# Shaping a minibinder against a Ferritin/DPS domain protein

The surface covered by the binder ran along a target helix, where small alanines and a serine lay among charged side chains and a phenylalanine. It extended to nearby leucines and a loop bearing adjacent prolines. The target was a Ferritin/DPS protein domain-containing protein from Rhodothermales, and the binder was a helical miniprotein of 69 residues.

Target sequence: MFPVLRPILNKGGAGRYISREETVPRLNPLVAQHLRVLSAYDYALPRLSSAIDATELNALMPYARTHAAKLSETVFSMGGTPPNGTDLEPGASGQGTTDAEMLYHILDLERAYHDALSEEVDSVHHQERTRAILTHVADGSETRLEALRALTNRLPRPARD

Starting binder sequence: SDEEEEELVERLRRMVGHFSEPLLIGMLIDYAAESDPRTREIVKEQMEEIENEKRKAALKAAWKERFGE

Predicted complex (target, then binder):
């Protein structure tokens, strides 16, 4: 056992890292936002009139689902219980009647989620495994945002407000 | 170790029960598809322990569709 490891860990902010107990209430709102995003995908997919757009949107689902599951697993690993979607606010997901309305709604939700992920990564000293997972989930969110921007660029903008 | 395995199994048991809700079934299937083979095996085993027969059947159908069982 070497003193160098111990001083490095202490200087690296071991006393500044938030606890598992403090981590759970920070992650659970993110799980809820991710589930809201997934619910919006589920709403739009059977309703999109464009088969090509539905295929492209559907291709994003496995990544989105995998990352939501990884974030939920992280909550379980810390002794918490993540949201399961029964606690989502009524009417919080899956909105719009036209392809443009539905896809721009998803884009807005994904943007807000990515911002929340980025804020969380930057705002507190999460334990290293948790930070790695949050960063990985945020990278996935950015990839989906890029795809959604491409989808929405091909569609007329919905009416403002 | 046996302790680490027991902790993994218990965590996955909680996840599988939690993910039996319809919105979450796809999450579990995709999680299993991206997991190492031991984790995927444990998930499959835990699906059989679900008491709610309707939820168990839905998960097993999704599993068969994805993996061919």

At the outset, binder helix 1 set R11, R14, M15, H18 and F19 against the target stretch from A69 to N84. Helix 2 placed L24, M27, D30, Y31 and E34 mainly against target L35, L38 and the stretch from P62 to K70.

All structures and outcomes here were predicted, not measured, and real binding may differ. Each step made one swap in the parent sequence, meaning the best design up to that point.

## 1. F19Y

The swap F19Y in binder helix 1 ranked far lower than the starting design and was dropped. The phenylalanine had rested against target A69 and S72, whereas the tyrosine variant could not be placed on the target with confidence. Tyrosine adds only a hydroxyl, so the site may have lacked room or a partner for that group, though no reliable structure showed this.

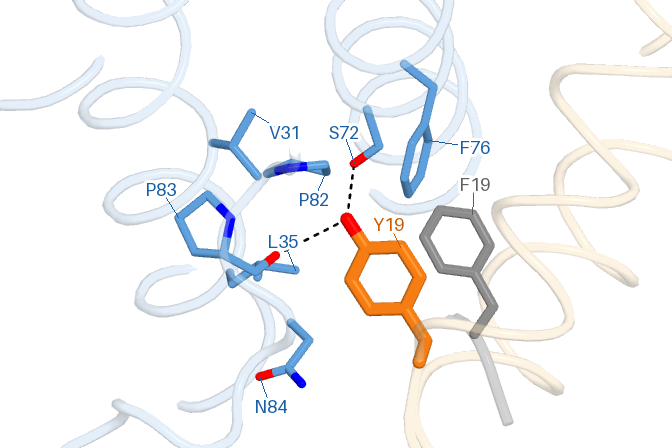
F19Y, with the old side chain in gray, the new one in orange and target residues including L35, S72, F76 and N84 in blue. In every panel, a dashed line is a polar contact in that particular model; the text counts only contacts that most of the models share.

## 2. H18Y

With H18Y, also in helix 1, the design was expected to be a weaker binder, and the parent sequence stayed. Histidine had touched target F76, P82 and N84 and hydrogen-bonded to the backbone of P83. Tyrosine kept the packing and added T81, but bonded to the backbone of P82 instead, while binder R14 lost its hydrogen bond to target T81. The longer side chain probably matched the loop's geometry less well.

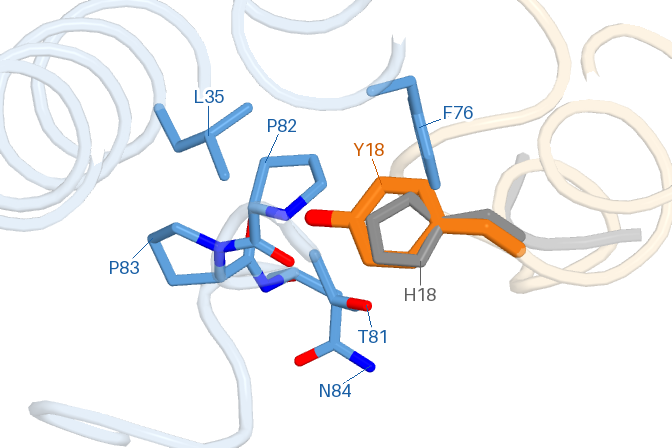
H18Y beside target F76 and loop residues T81 to N84.

## 3. M27I

M27I in helix 2 was computed to be favorable and entered the parent sequence. Methionine had reached target L35, L38, R65, A68 and A69, and isoleucine retained all but L35. One helical turn away, binder Y31 gained a hydrogen bond to target E73. The benefit may have come from that bond, or from covering the patch with a less flexible hydrophobic side chain.

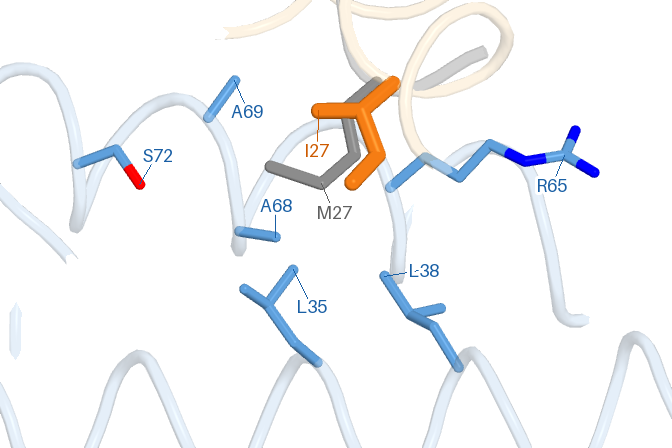
M27I among target L35, L38, R65, A68, A69 and S72.

## 4. P22N

P22N, early in helix 2, was expected to reduce affinity sharply, so proline was retained. Neither residue made a lasting contact with the target. Elsewhere, binder R11 stopped packing against target E73, binder M15 lost A69, and binder D30 lost its backbone hydrogen bond to T66. Proline restricts the backbone, and it may have helped position both helices.

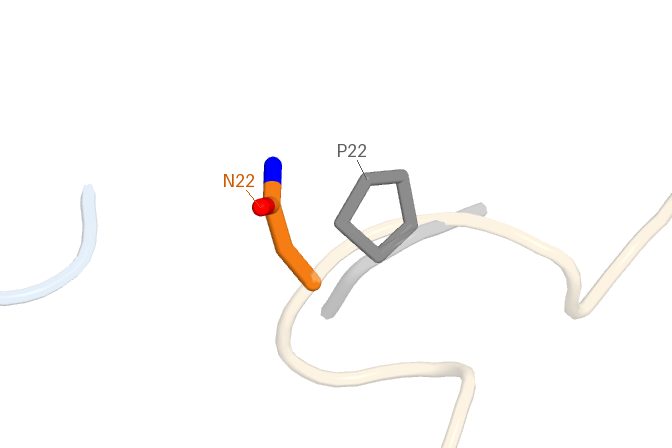
P22N, with no target residue near enough to be drawn.

## 5. D30G

The D30G variant ranked lower than the parent sequence and was set aside. From helix 2, aspartate had packed against target P62 and R65 and formed a salt bridge with R65. Glycine preserved only the backbone hydrogen bond to target T66. Losing the charge pair and the packing was the likely cost, perhaps compounded by glycine's tendency to loosen helices.

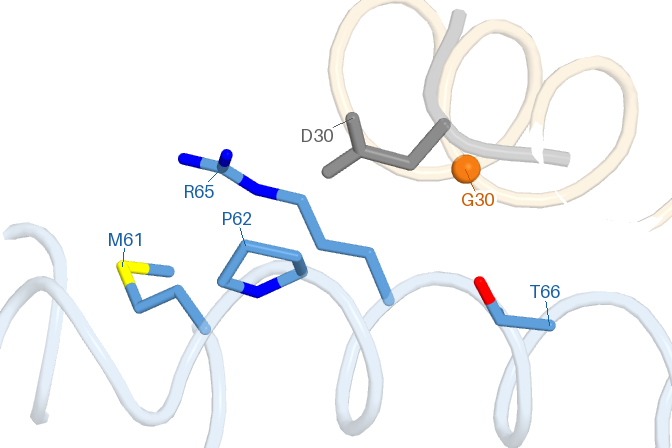
D30G opposite target M61, P62, R65 and T66.

## 6. H18W

H18W was computed to be unfavorable, and histidine remained. Like tyrosine, tryptophan lay against target F76, T81, P82 and N84 and moved the hydrogen bond from the backbone of P83 to that of P82. The backbone bond between binder D30 and target T66 also disappeared. A larger ring again touched more of the loop, yet apparently fitted it less well.

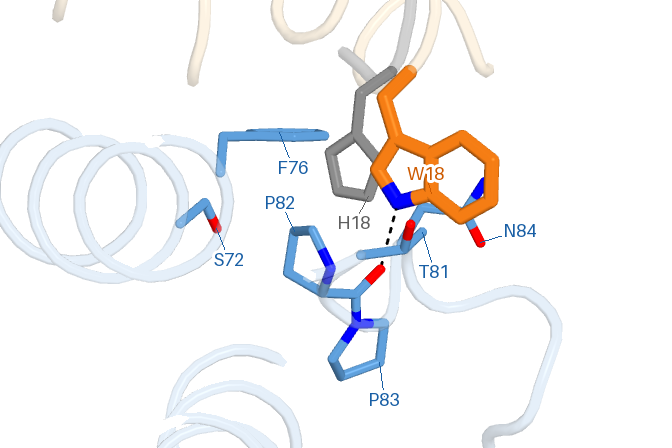
H18W with target S72, F76 and T81 to N84.

## 7. L24V

Shortening a helix 2 side chain through L24V was expected to reduce affinity, and the swap was not kept. Leucine had packed against target N84, while valine only grazed N84 and L35. Binder H18 switched its hydrogen bond from the target backbone at P83 to P82, binder F19 lost A69, and binder Y31 lost its bond to E73. Leucine's reach may have helped seat these other residues.

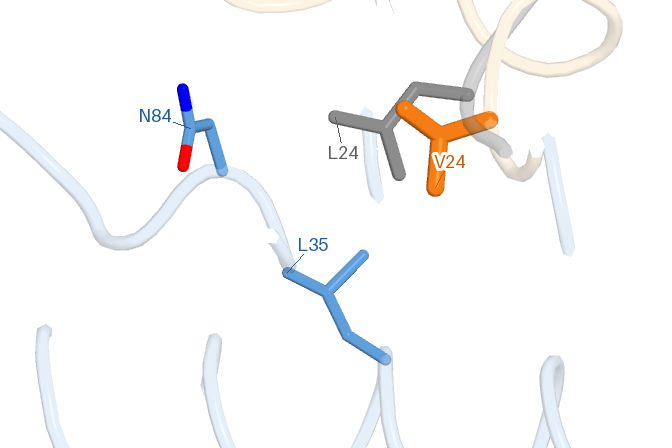
L24V near target L35 and N84.

## 8. M15V

M15V in helix 1 ranked far lower and left the parent sequence unchanged. Methionine had spanned target A69, E73 and F76, but with valine no dependable binding arrangement emerged. A short, branched side chain presumably could not cover the same stretch of helix.

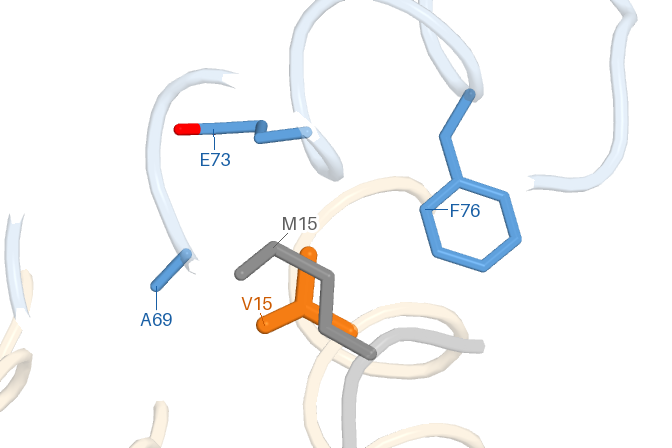
M15V facing target A69, E73 and F76.

## 9. Y31I

Y31I in helix 2 ranked about level with the parent sequence, which kept its tyrosine. That residue had packed against target A69 and E73 and hydrogen-bonded to E73, whereas isoleucine merely brushed T66.

The binder also shifted on the target. Its H18 gained a hydrogen bond to the P82 backbone, its F19 moved from A69 to N84, and its S20 formed a backbone-to-backbone bond with N84. Meanwhile, binder R14 lost its bond to the target G80 backbone and binder M15 lost F76. Gains and losses seemed to cancel, so a similar rank concealed a different fit.

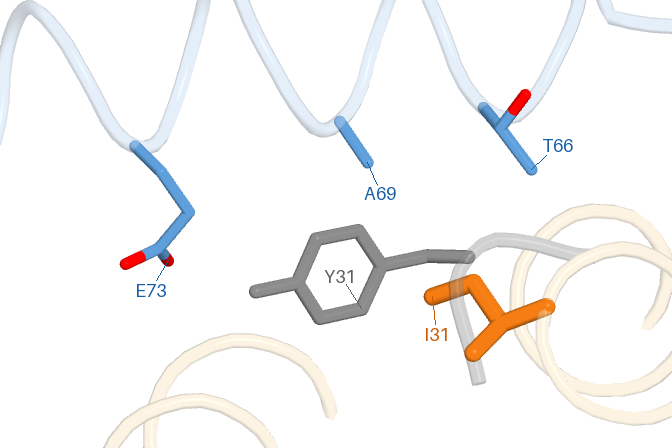
Y31I alongside target T66, A69 and E73.

## 10. R14K

R14K in helix 1 was expected to enhance affinity and was carried forward with M27I. Arginine had leaned on target F76 and hydrogen-bonded to T81 and the backbone of G80. Lysine kept only the F76 contact, and binder I27 lost touch with target A68. These losses did not explain the gain, but they suggested that arginine's hydrogen bonds were dispensable.

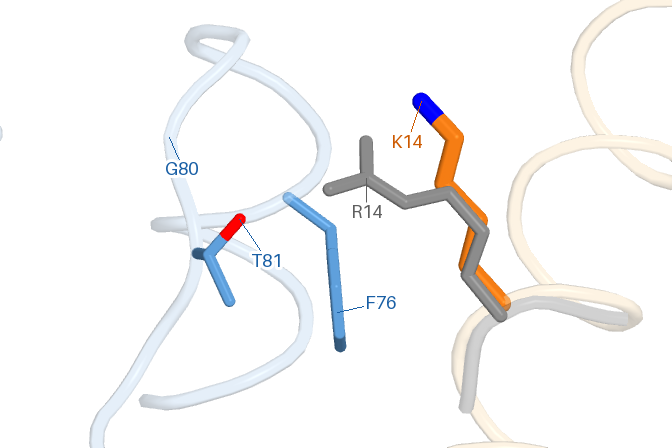
R14K next to target F76, G80 and T81.

## 11. E34D

After E34D in helix 2, the design was expected to be a stronger binder and became the parent sequence. Glutamate had contacted target Y63 and T66. Aspartate gave up Y63, kept T66 and formed a salt bridge with K70, while binder L23 lost contact with target P90. Being one carbon shorter, aspartate probably placed the same negative charge better for the target lysine.

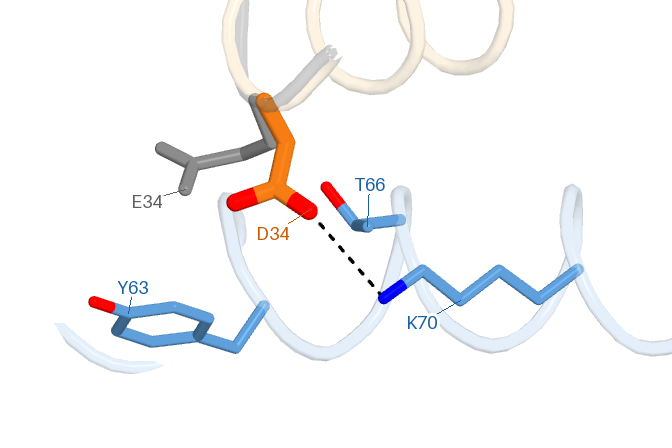
E34D with target Y63, T66 and K70.

## 12. P22N

Tried in the updated parent sequence, P22N was computed to be strongly unfavorable and was discarded. This time asparagine packed against target N84 and hydrogen-bonded to it, where proline had made no stable contact. The added interactions could not account for the drop. Both attempts at this swap pointed to a role for proline in the binder's own shape.

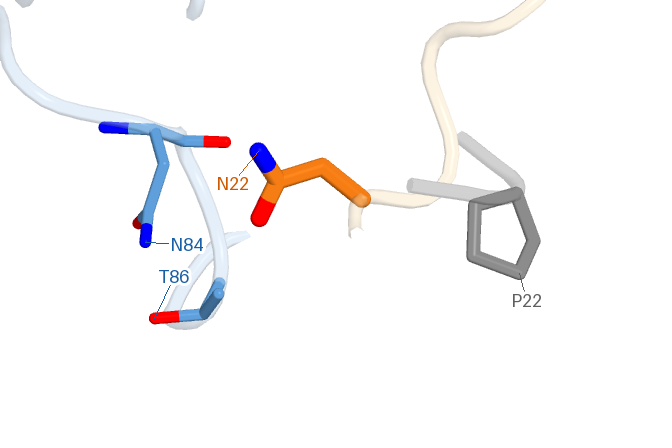
P22N near target N84 and T86, with the old binder superimposed on the new pose.

## 13. E6L

E6L left the ranking essentially unchanged and was not adopted. Neither glutamate nor leucine at this early helix 1 position engaged the target consistently, which probably explained why trading a charge for a hydrophobic group mattered so little.

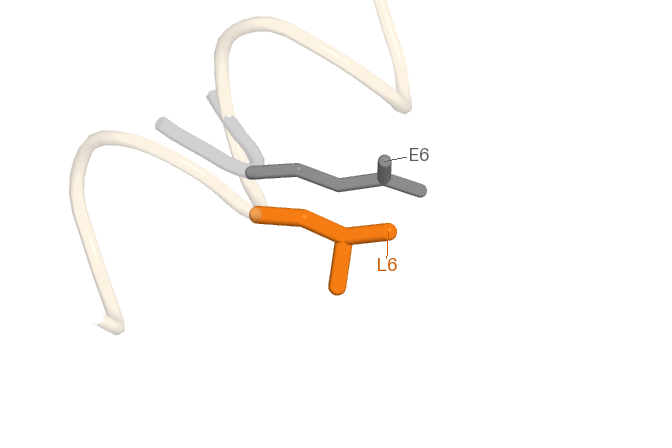
E6L, with no target residue within drawing distance.

## 14. H18F

The H18F variant was expected to be a much weaker binder, so histidine stayed. Phenylalanine contacted target F76, P82, P83 and N84, but its ring could not supply histidine's hydrogen bond to the P83 backbone. Tyrosine and tryptophan, which still bonded to the loop backbone, had cost less against their own parent sequences. Together, these swaps suggested that a hydrogen bond mattered here and that histidine placed it best.

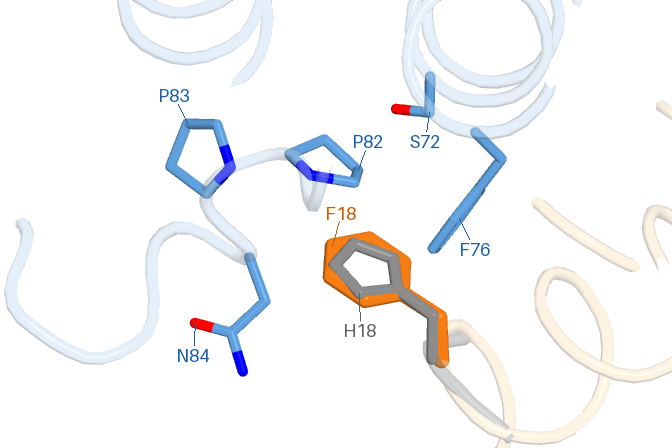
H18F beside target S72, F76, P82, P83 and N84.

## 15. F19M

F19M ranked far below the parent sequence and was rejected. Methionine maintained the contact with target A69 but lost S72, although binder L24 gained L35 and binder I27 regained A68. Considered with F19Y, this implied a site suited to a flat, nonpolar ring, with little tolerance for either a flexible chain or an added hydroxyl.

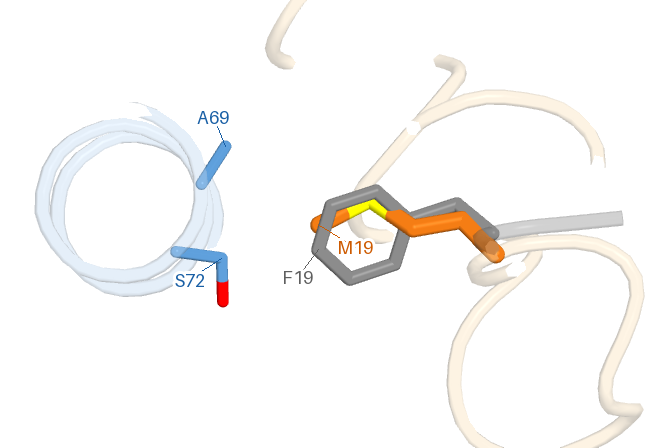
F19M opposite target A69 and S72.

## 16. M15A

M15A was expected to reduce affinity greatly, and methionine was retained. The parent's side chain had lain across target A69, E73 and F76, while the position of the alanine variant on the target was uncertain. Alanine suits helices well, so its sharing valine's fate suggested that lost reach mattered more than branching.

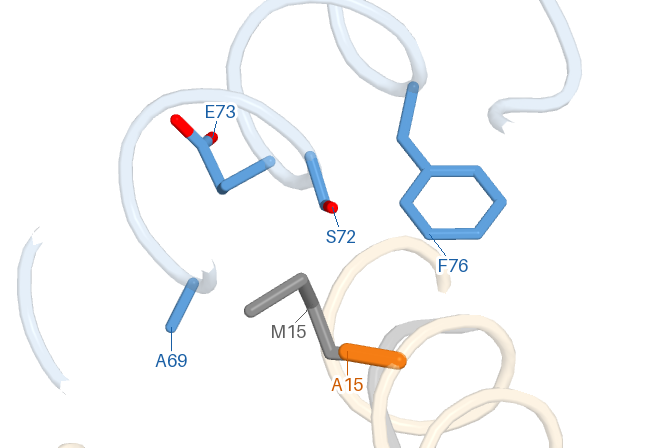
M15A with target A69, S72, E73 and F76.

## The resulting design and what the target favored

The best design combined R14K/M27I/E34D. It ranked far higher than the starting design, and its interface was predicted with confidence.

Final binder sequence: SDEEEEELVERLRKMVGHFSEPLLIGILIDYAADSDPRTREIVKEQMEEIENEKRKAALKAAWKERFGE

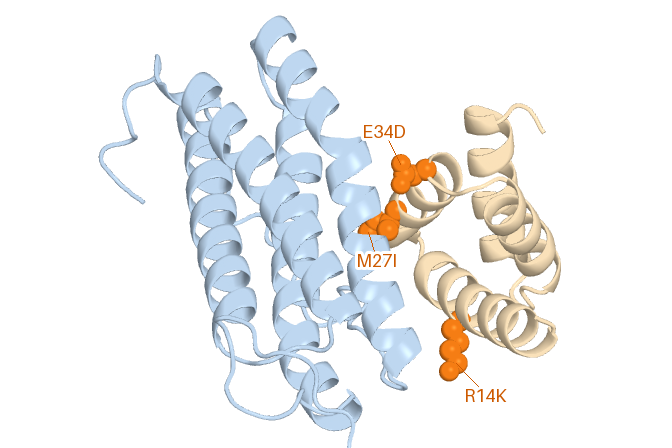
The whole final complex, with the target in pale blue, the binder in pale orange and the side chains of R14K/M27I/E34D as orange spheres.

On binder helix 1, the predictions favored a long hydrophobic methionine at 15 across target A69, E73 and F76, a phenylalanine at 19 over A69 and S72, and a histidine at 18 bonded to the P83 backbone. Lysine was preferred to arginine at 14, beside target F76. Binder R11 paired with target E73 but was never varied.

On helix 2, they favored leucine at 24 against target N84, isoleucine at 27 against L38, R65 and A69, and aspartates at 30 and 34 to pair with target R65 and K70. Binder position 31 accepted tyrosine or isoleucine, the latter with a shifted pose.

The predictions argued against shortening binder M15 or L24, stripping the side chain from D30, putting larger rings at 18, or exchanging F19 for tyrosine or methionine. They also favored keeping proline over asparagine at 22, even though the proline made no lasting contact with the target.